# Substitutions in a minibinder against a CRISPR type III-associated protein

The target is a CRISPR type III-associated protein domain-containing protein from Bacteroidales.

Target sequence: MKTAAYMIHCLTNMHVGKGDATYEVVDKCVQRDVTTGMPCIYSSSLKGALRQFFSKQGFAELNYVFGKDQSRDKKNNGNEKNEEEHSVGNFTFFQANLLAYPVQTTQEGATYILKTNKALQESIKELAKLLSAPSNIEDLLPEGIEKDLSNEALEQLPVIARNQLDNGKSENLWYEEVVPAESRFVFFVSYDDEEIFAKFDKIIQEGVIQIGANGSIGYGFCKIANVTNPFKK

Starting binder sequence: GLMEKLRELKKKYLNNDEALKKFVEESGMSADELQMLAIQLVEVFPGTEISDEGERLAFKIQFFYLNYQKRKIAEAQ

Predicted structure:
Amino acid sequence: MKTAAYMIHCLTNMHVGKGDATYEVVDKCVQRDVTTGMPCIYSSSLKGALRQFFSKQGFAELNYVFGKDQSRDKKNNGNEKNEEEHSVGNFTFFQANLLAYPVQTTQEGATYILKTNKALQESIKELAKLLSAPSNIEDLLPEGIEKDLSNEALEQLPVIARNQLDNGKSENLWYEEVVPAESRFVFFVSYDDEEIFAKFDKIIQEGVIQIGANGSIGYGFCKIANVTNPFKK
Amino acid sequence: GLMEKLRELKKKYLNNDEALKKFVEESGMSADELQMLAIQLVEVFPGTEISDEGERLAFKIQFFYLNYQKRKIAEAQ
Repeated sequence: MKTAAYMIHCLTNMHVGKGDATYEVVDKCVQRDVTTGMPCIYSSSLKGALRQFFSKQGFAELNYVFGKDQSRDKKNNGNEKNEEEHSVGNFTFFQANLLAYPVQTTQEGATYILKTNKALQESIKELAKLLSAPSNIEDLLPEGIEKDLSNEALEQLPVIARNQLDNGKSENLWYEEVVPAESRFVFFVSYDDEEIFAKFDKIIQEGVIQIGANGSIGYGFCKIANVTNPFKK
Repeated sequence: GLMEKLRELKKKYLNNDEALKKFVEESGMSADELQMLAIQLVEVFPGTEISDEGERLAFKIQFFYLNYQKRKIAEAQ
């Protein structure tokens, strides 16, 4: 079993919803790690988005990697090879954790600067250690990143006001958290087949992948890059 | 066409943040309309490399919109 590391680069604002409305000003919150409170993408949400993307690409080993689509399999329509062997998938997808976040800057000539902090880096380092992943966290950091991101910035994510119109008139107003464009997440994938992984790895890096809600109107478009070992590849 | 409109937006706004802020605030576009504009500027096409200028302008539109929303919420209090 080998492990690869990937970086998600958010090209547009992203909302991966927690699923529950709140009693507070912000009506729809993003997914957050239950231990650290930091924005994340749960493995189930990540795996689902990736499965949809790979399906659209015609990836032959879809069920081997991701397992079977449970809604299809309940109908007993499975004509796929190794149905029983692929029911749960042979690749393991781990939660994506935030590594870098754009903050407004006063620097001349810049709109924003990417920031990280120790807590974000430690969360990724701890998971890398558990998986025996071959990455150095310093090698993952985007060029020019500053390391003084405040916890308050992550506790108070930006919100958008969403508005449902009826006959051109505002009917409902609610607020949704977003992870802003230019944010970076890191996740790991454990795999058992080198040839299938080589195909997977090529495909995941060639496209733009939609993650989270509201893809039909431009939210959650991301680019994914392999960052397992930049010095050896 | 669309590509001509996107090219004009890049020329007009890429290096003029004050003009872009005014466009975002005064256009009357909803959050969803601005997101659609942003994805068009990223030029998401199979086999196409994402342009740095499109990505930067798309980010600025989204970033300025989020800041505008923050100010509107604060002013309503």

All structures and outcomes described here are computed predictions, not laboratory measurements.

## Binder helices facing target R162, T111 and N13

Can the binder substitution D32Y be regarded as beneficial for engagement of the target? No, it is predicted to be highly detrimental. Binder D32, in helix 3, forms a salt bridge with target R162, hydrogen-bonds to target Y219 and rests against target I217. With tyrosine there, the binder cannot be placed reliably. A bulky, neutral ring may be a poor fit beside the arginine.

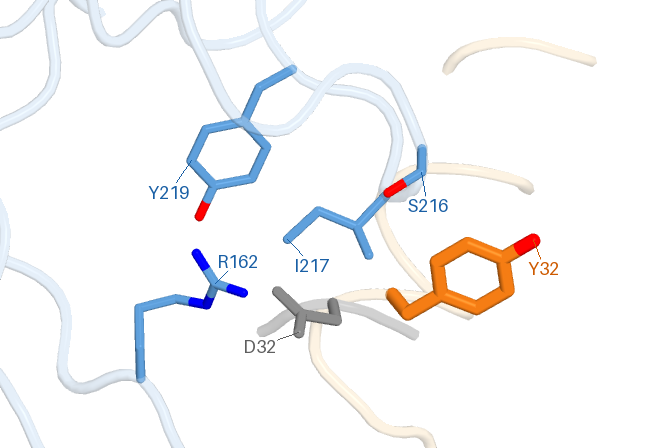
Binder D32Y, with the old side chain gray, the new one orange, and target R162, I217 and Y219 blue. Here and below, any dashes link polar atoms that lie close in one sampled model; the text goes by what most predictions agree on, which may be fewer bonds.

Does the D17Q variant bind more tightly than the current lead, still the starting design? No; predicted binding is weaker. Binder D17, in helix 2, only grazes target T111, whereas glutamine lies against it and adds a hydrogen bond. These added contacts do not explain the decline.

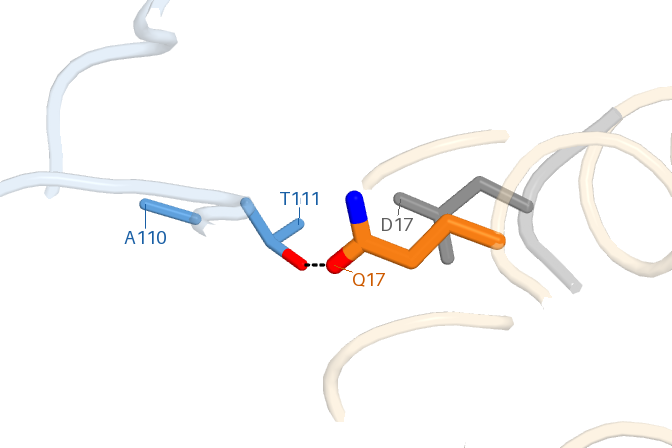
Binder D17Q beside target A110 and T111.

After Q62Y, does the binder hold the target more or less avidly? Far less avidly, the prediction suggests. Binder Q62, in helix 4, sits against target loop residues T12 and N13 and hydrogen-bonds to the latter's backbone. The variant has no dependable binding arrangement, perhaps because a rigid ring cannot reproduce the fit of a slender amide.

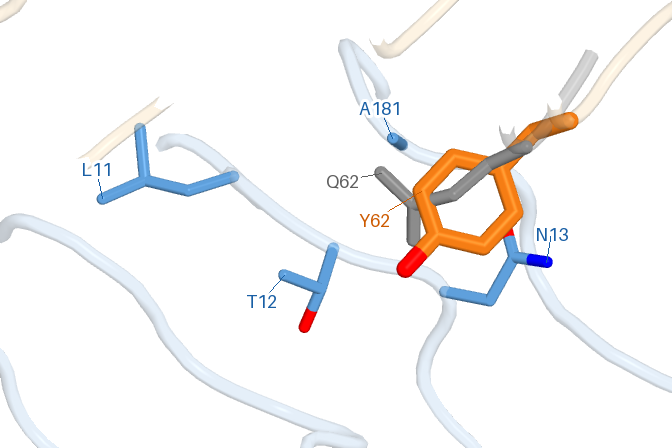
Binder Q62Y near target L11, T12, N13 and A181.

Does the A31K variant bind less well than the current lead? Yes, it is expected to bind much less well. Binder A31, in helix 3, lightly brushes target A161 and Y219. Lysine may be too long for that space, or its charge may be unwelcome near target R162, but the modelled complex is too uncertain to say.

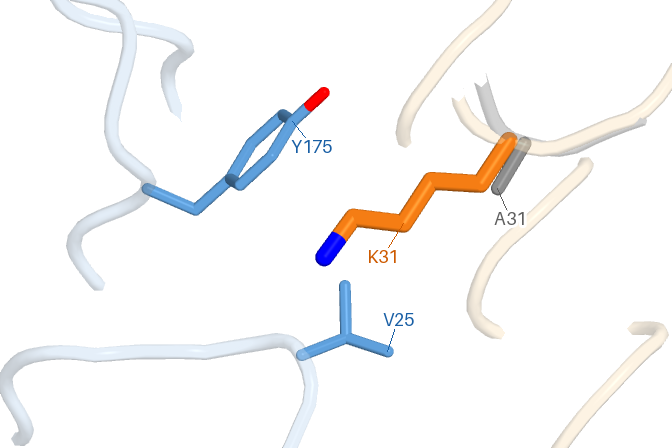
Binder A31K with target V25 and Y175, the old binder laid onto the new pose.

## Around target G218, N13, Q104 and I160

Would the I39G variant outcompete the current lead for the target? Yes, it is predicted to. Binder I39, in helix 3, presses against target G218 and F221, while glycine only skims these and target T12. Elsewhere, binder M36 gains a backbone-to-backbone hydrogen bond with target I217, binder V42 reaches target F221, and binder L66 meets target I160, although binder F59 loses target P102.

Glycine usually costs a helix some stability, but here removing the side chain seems to let the two backbones draw closer. I39G is carried forward.

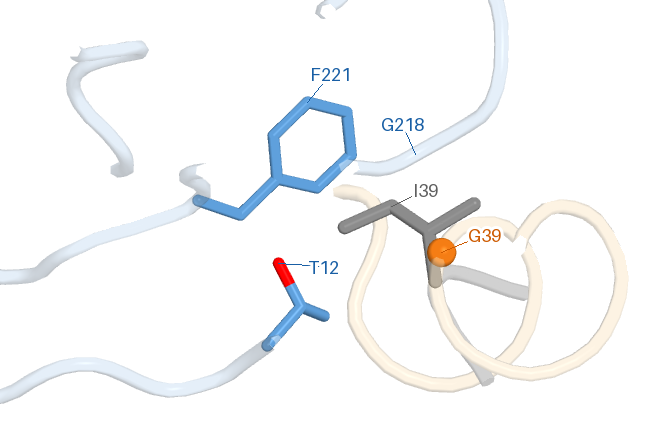
Binder I39G opposite target T12, G218 and F221.

With glycine now at binder position 39, can Q62Y be regarded as beneficial? No, it is again computed to be highly detrimental. Binder Q62 has the same contacts with target T12 and N13 as before, and tyrosine again leaves the binder without a trustworthy placement. The difficulty therefore appears local to position 62.

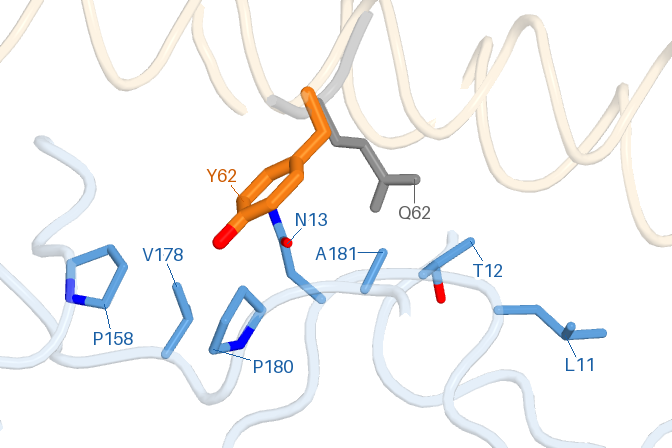
Binder Q62Y on the G39 background, near target T12, N13, P158 and P180.

Does the N67D variant bind more tightly than the current lead? No, predicted binding is essentially unchanged. Binder N67, in helix 4, hydrogen-bonds to Q104 in a target strand, while the similarly sized aspartate makes only glancing contact. That bond seems to contribute little by itself, and N67 stays.

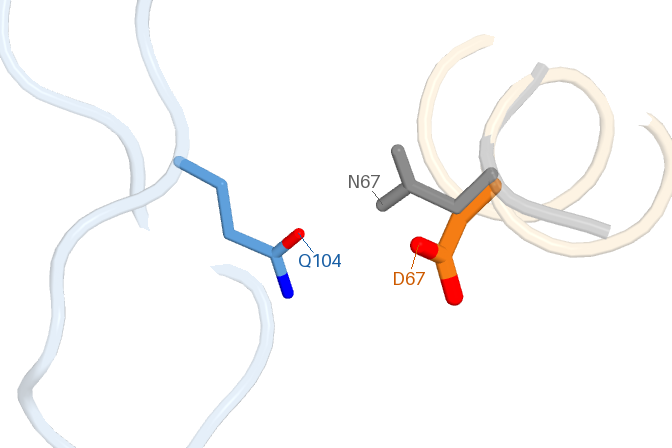
Binder N67D next to target Q104.

After Y65M, does the binder engage the target more or less avidly? More avidly, according to the prediction. Binder Y65, in helix 4, scarcely reaches target strand residues I160 and A161, whereas methionine settles against I160. A flexible, nonpolar chain plausibly follows the branched isoleucine better than a flat ring does.

Binder D17 also gains contact with target G109 and a hydrogen bond to the backbone of target A110, and binder D32 now rests against target R162. Binder Q35 and F63 lose their packing against target G218 and T111, respectively. Y65M joins I39G in the current lead.

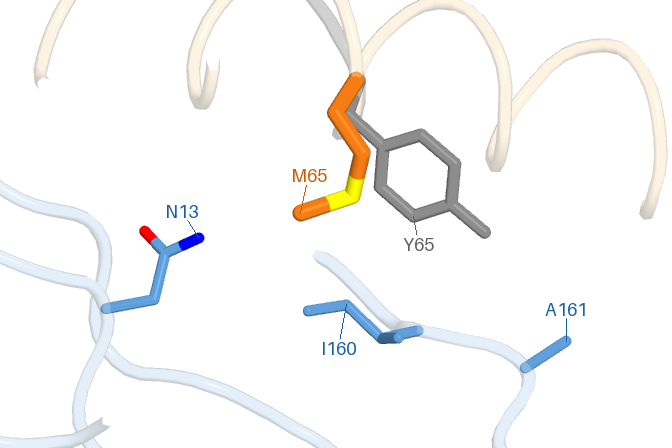
Binder Y65M beside target N13, I160 and A161.

Does the Q62D variant bind less well than the current lead? Yes, far less well as modelled. By now binder Q62 hydrogen-bonds to the backbones of target L11 and N13 and to the N13 side chain, while lying against T12 and N13. Aspartate retains only the backbone bond and packing with target N13. The binder shifts, losing the bond from its D17 to target A110 and the packing of its D32 against target R162.

Aspartate is shorter than glutamine, and its charged side chain cannot donate hydrogen bonds. Taken with the tyrosine trials, this suggests that the site needs both glutamine's reach and its amide.

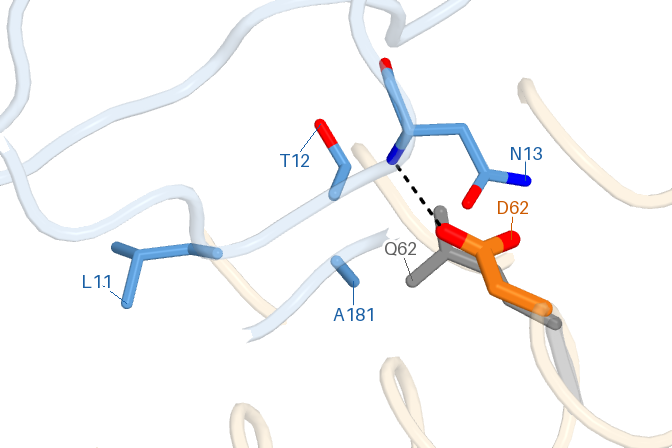
Binder Q62D near target L11, T12, N13 and A181.

## The target loop from E206 to F221

Would the M36F variant outcompete the current lead? Plausibly not; they are predicted to be evenly matched. At this helix 3 position, both binder residues lean on target I217 and keep the backbone hydrogen bond to it. Binder Q35 regains packing against target G218, while binder D32 loses it against target R162. Either hydrophobic side chain appears adequate, and M36 is retained.

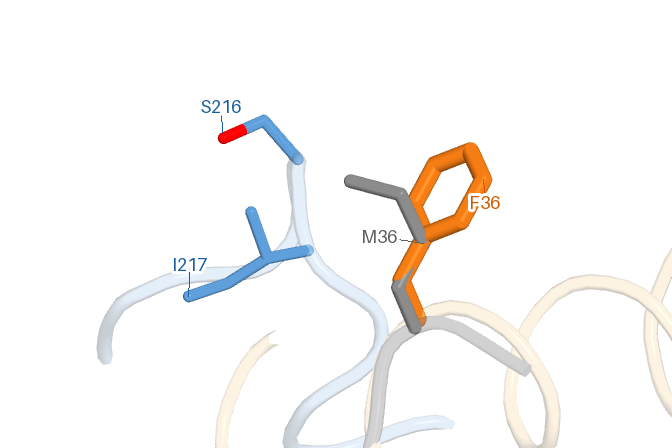
Binder M36F beside target S216 and I217.

Can P46F be regarded as beneficial for engagement of the target? Yes, it is predicted to be beneficial. Binder P46 lies in a loop and makes no lasting contact with the target. Phenylalanine stretches across target E206, G207 and V208. Its broad ring probably extends the interface by covering the valine and the backbone left accessible at the glycine. P46F enters the current lead.

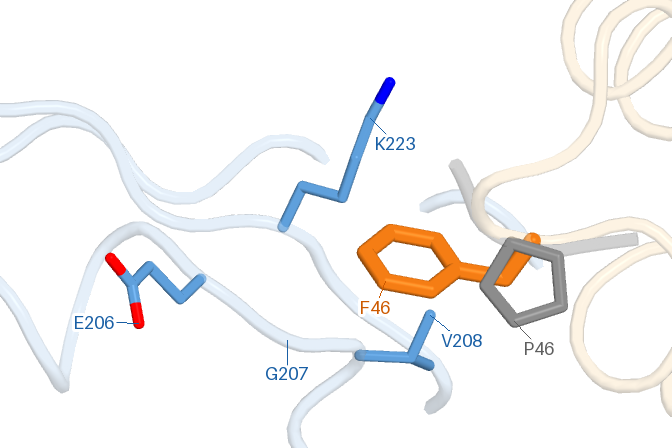
Binder P46F with target E206, G207, V208 and K223.

Does the G39V variant bind more tightly than the current lead? No; computed binding is much weaker. Valine makes firm contact with target T12, G218 and F221, which binder G39 only brushes. Binder Q35 and L66 also gain packing against target G218 and V178, respectively.

However, the backbone bond between binder M36 and target I217 disappears, as does the contact between binder V42 and target F221. Both arrived with I39G, so valine, like isoleucine, probably props helix 3 away from the target loop.

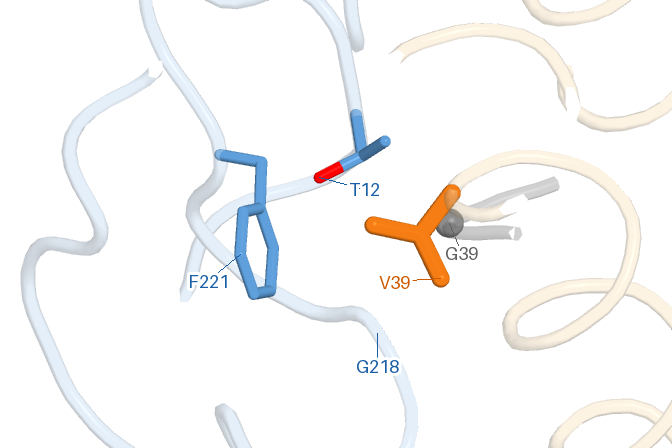
Binder G39V opposite target T12, G218 and F221.

After E43L, does the binder hold the target more or less avidly? Apparently neither; predicted binding looks unchanged. Binder E43, in helix 3, lies against target F221, and leucine touches both that ring and target V208. The added hydrophobic contact brings no evident advantage, so E43 remains.

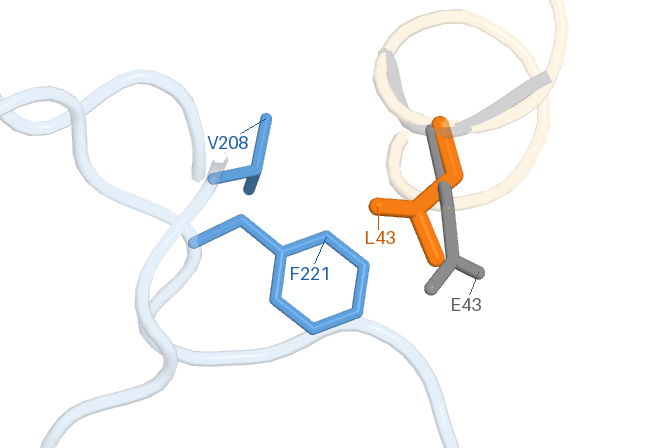
Binder E43L beside target V208 and F221.

Does the D32E variant bind less well than the current lead? No, it is expected to bind about as well. The longer glutamate keeps contact with target I217 but gives up the salt bridge and packing with target R162, along with the hydrogen bond to target Y219. Those particular bonds thus seem dispensable, and the tyrosine result more likely reflects bulk or the loss of negative charge. Binder D32 is kept.

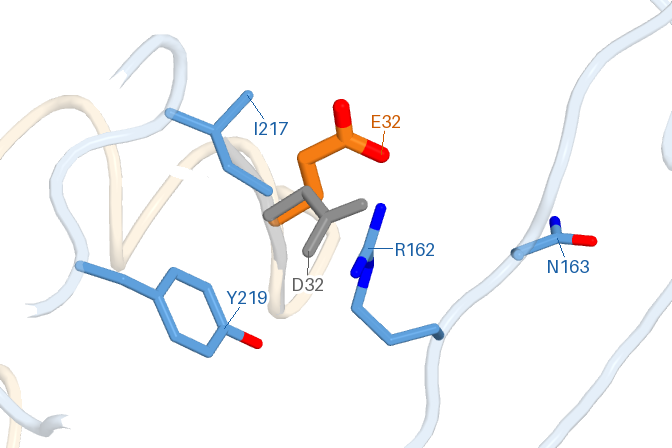
Binder D32E near target R162, N163, I217 and Y219.

Would the E43K variant outcompete the current lead? Plausibly not; the prediction puts them level. Like leucine, lysine keeps the contact with target F221 and adds one with target V208. Acidic, nonpolar and basic residues fare alike, suggesting that charge matters little here. The current lead keeps E43.

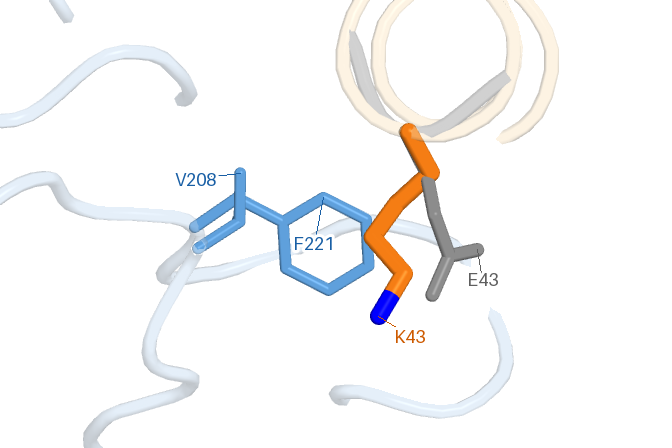
Binder E43K beside target V208 and F221.

## Binder helix 4 beside target A110

Can K60I be regarded as beneficial for engagement of the target? No, it is predicted to be highly detrimental. Binder K60 rests against target A110, whereas isoleucine finds no consistent partner. The binder shifts, and hydrogen bonds are lost between binder D32 and target Y219 and between binder N67 and target Q104. Other trials give up each bond without evident cost, so the contacts do not fully explain the drop. Lysine may help maintain the binder's shape or orientation.

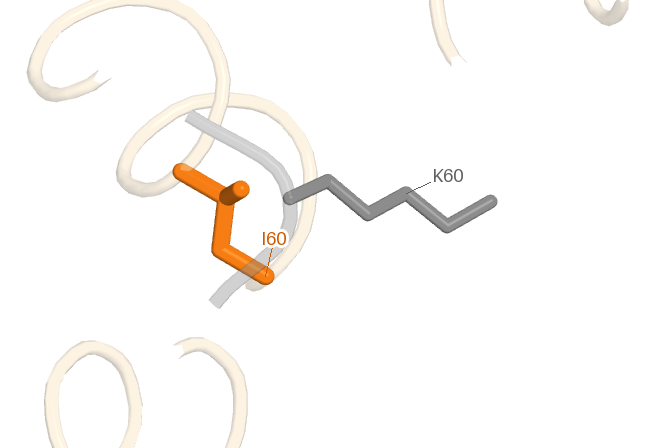
Binder K60I, the old binder laid onto the new pose, with no target residue near enough to draw.

## The whole interface

The best design of the series carries I39G, Y65M and P46F. It is predicted to bind far better than the starting design, and its interface is modelled with confidence.

Final binder sequence: GLMEKLRELKKKYLNNDEALKKFVEESGMSADELQMLAGQLVEVFFGTEISDEGERLAFKIQFFMLNYQKRKIAEAQ

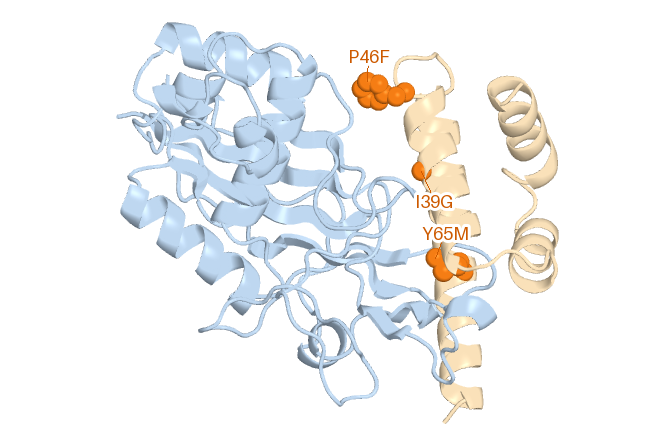
The final complex, with the target pale blue, the binder pale orange and the side chains that differ from the start as orange spheres.

The predictions favor a binder whose helix 3 lies close to the target loop around I217 and G218. Glycine at binder position 39 appears to allow this, letting binder M36 bond to the target backbone and binder V42 meet target F221. On helix 4, they favor glutamine at 62 for hydrogen bonds to target L11 and N13, flexible, nonpolar methionine at 65 against target I160, and lysine at 60. An aromatic ring at binder position 46 adds coverage around target V208.

There is latitude elsewhere in the binder: either acidic residue at 32, methionine or phenylalanine at 36, glutamate, leucine or lysine at 43, and asparagine or aspartate at 67. The predictions disfavor branched side chains at 39, tyrosine at 32 or 62, aspartate at 62, lysine at 31, isoleucine at 60 and glutamine in place of aspartate at 17.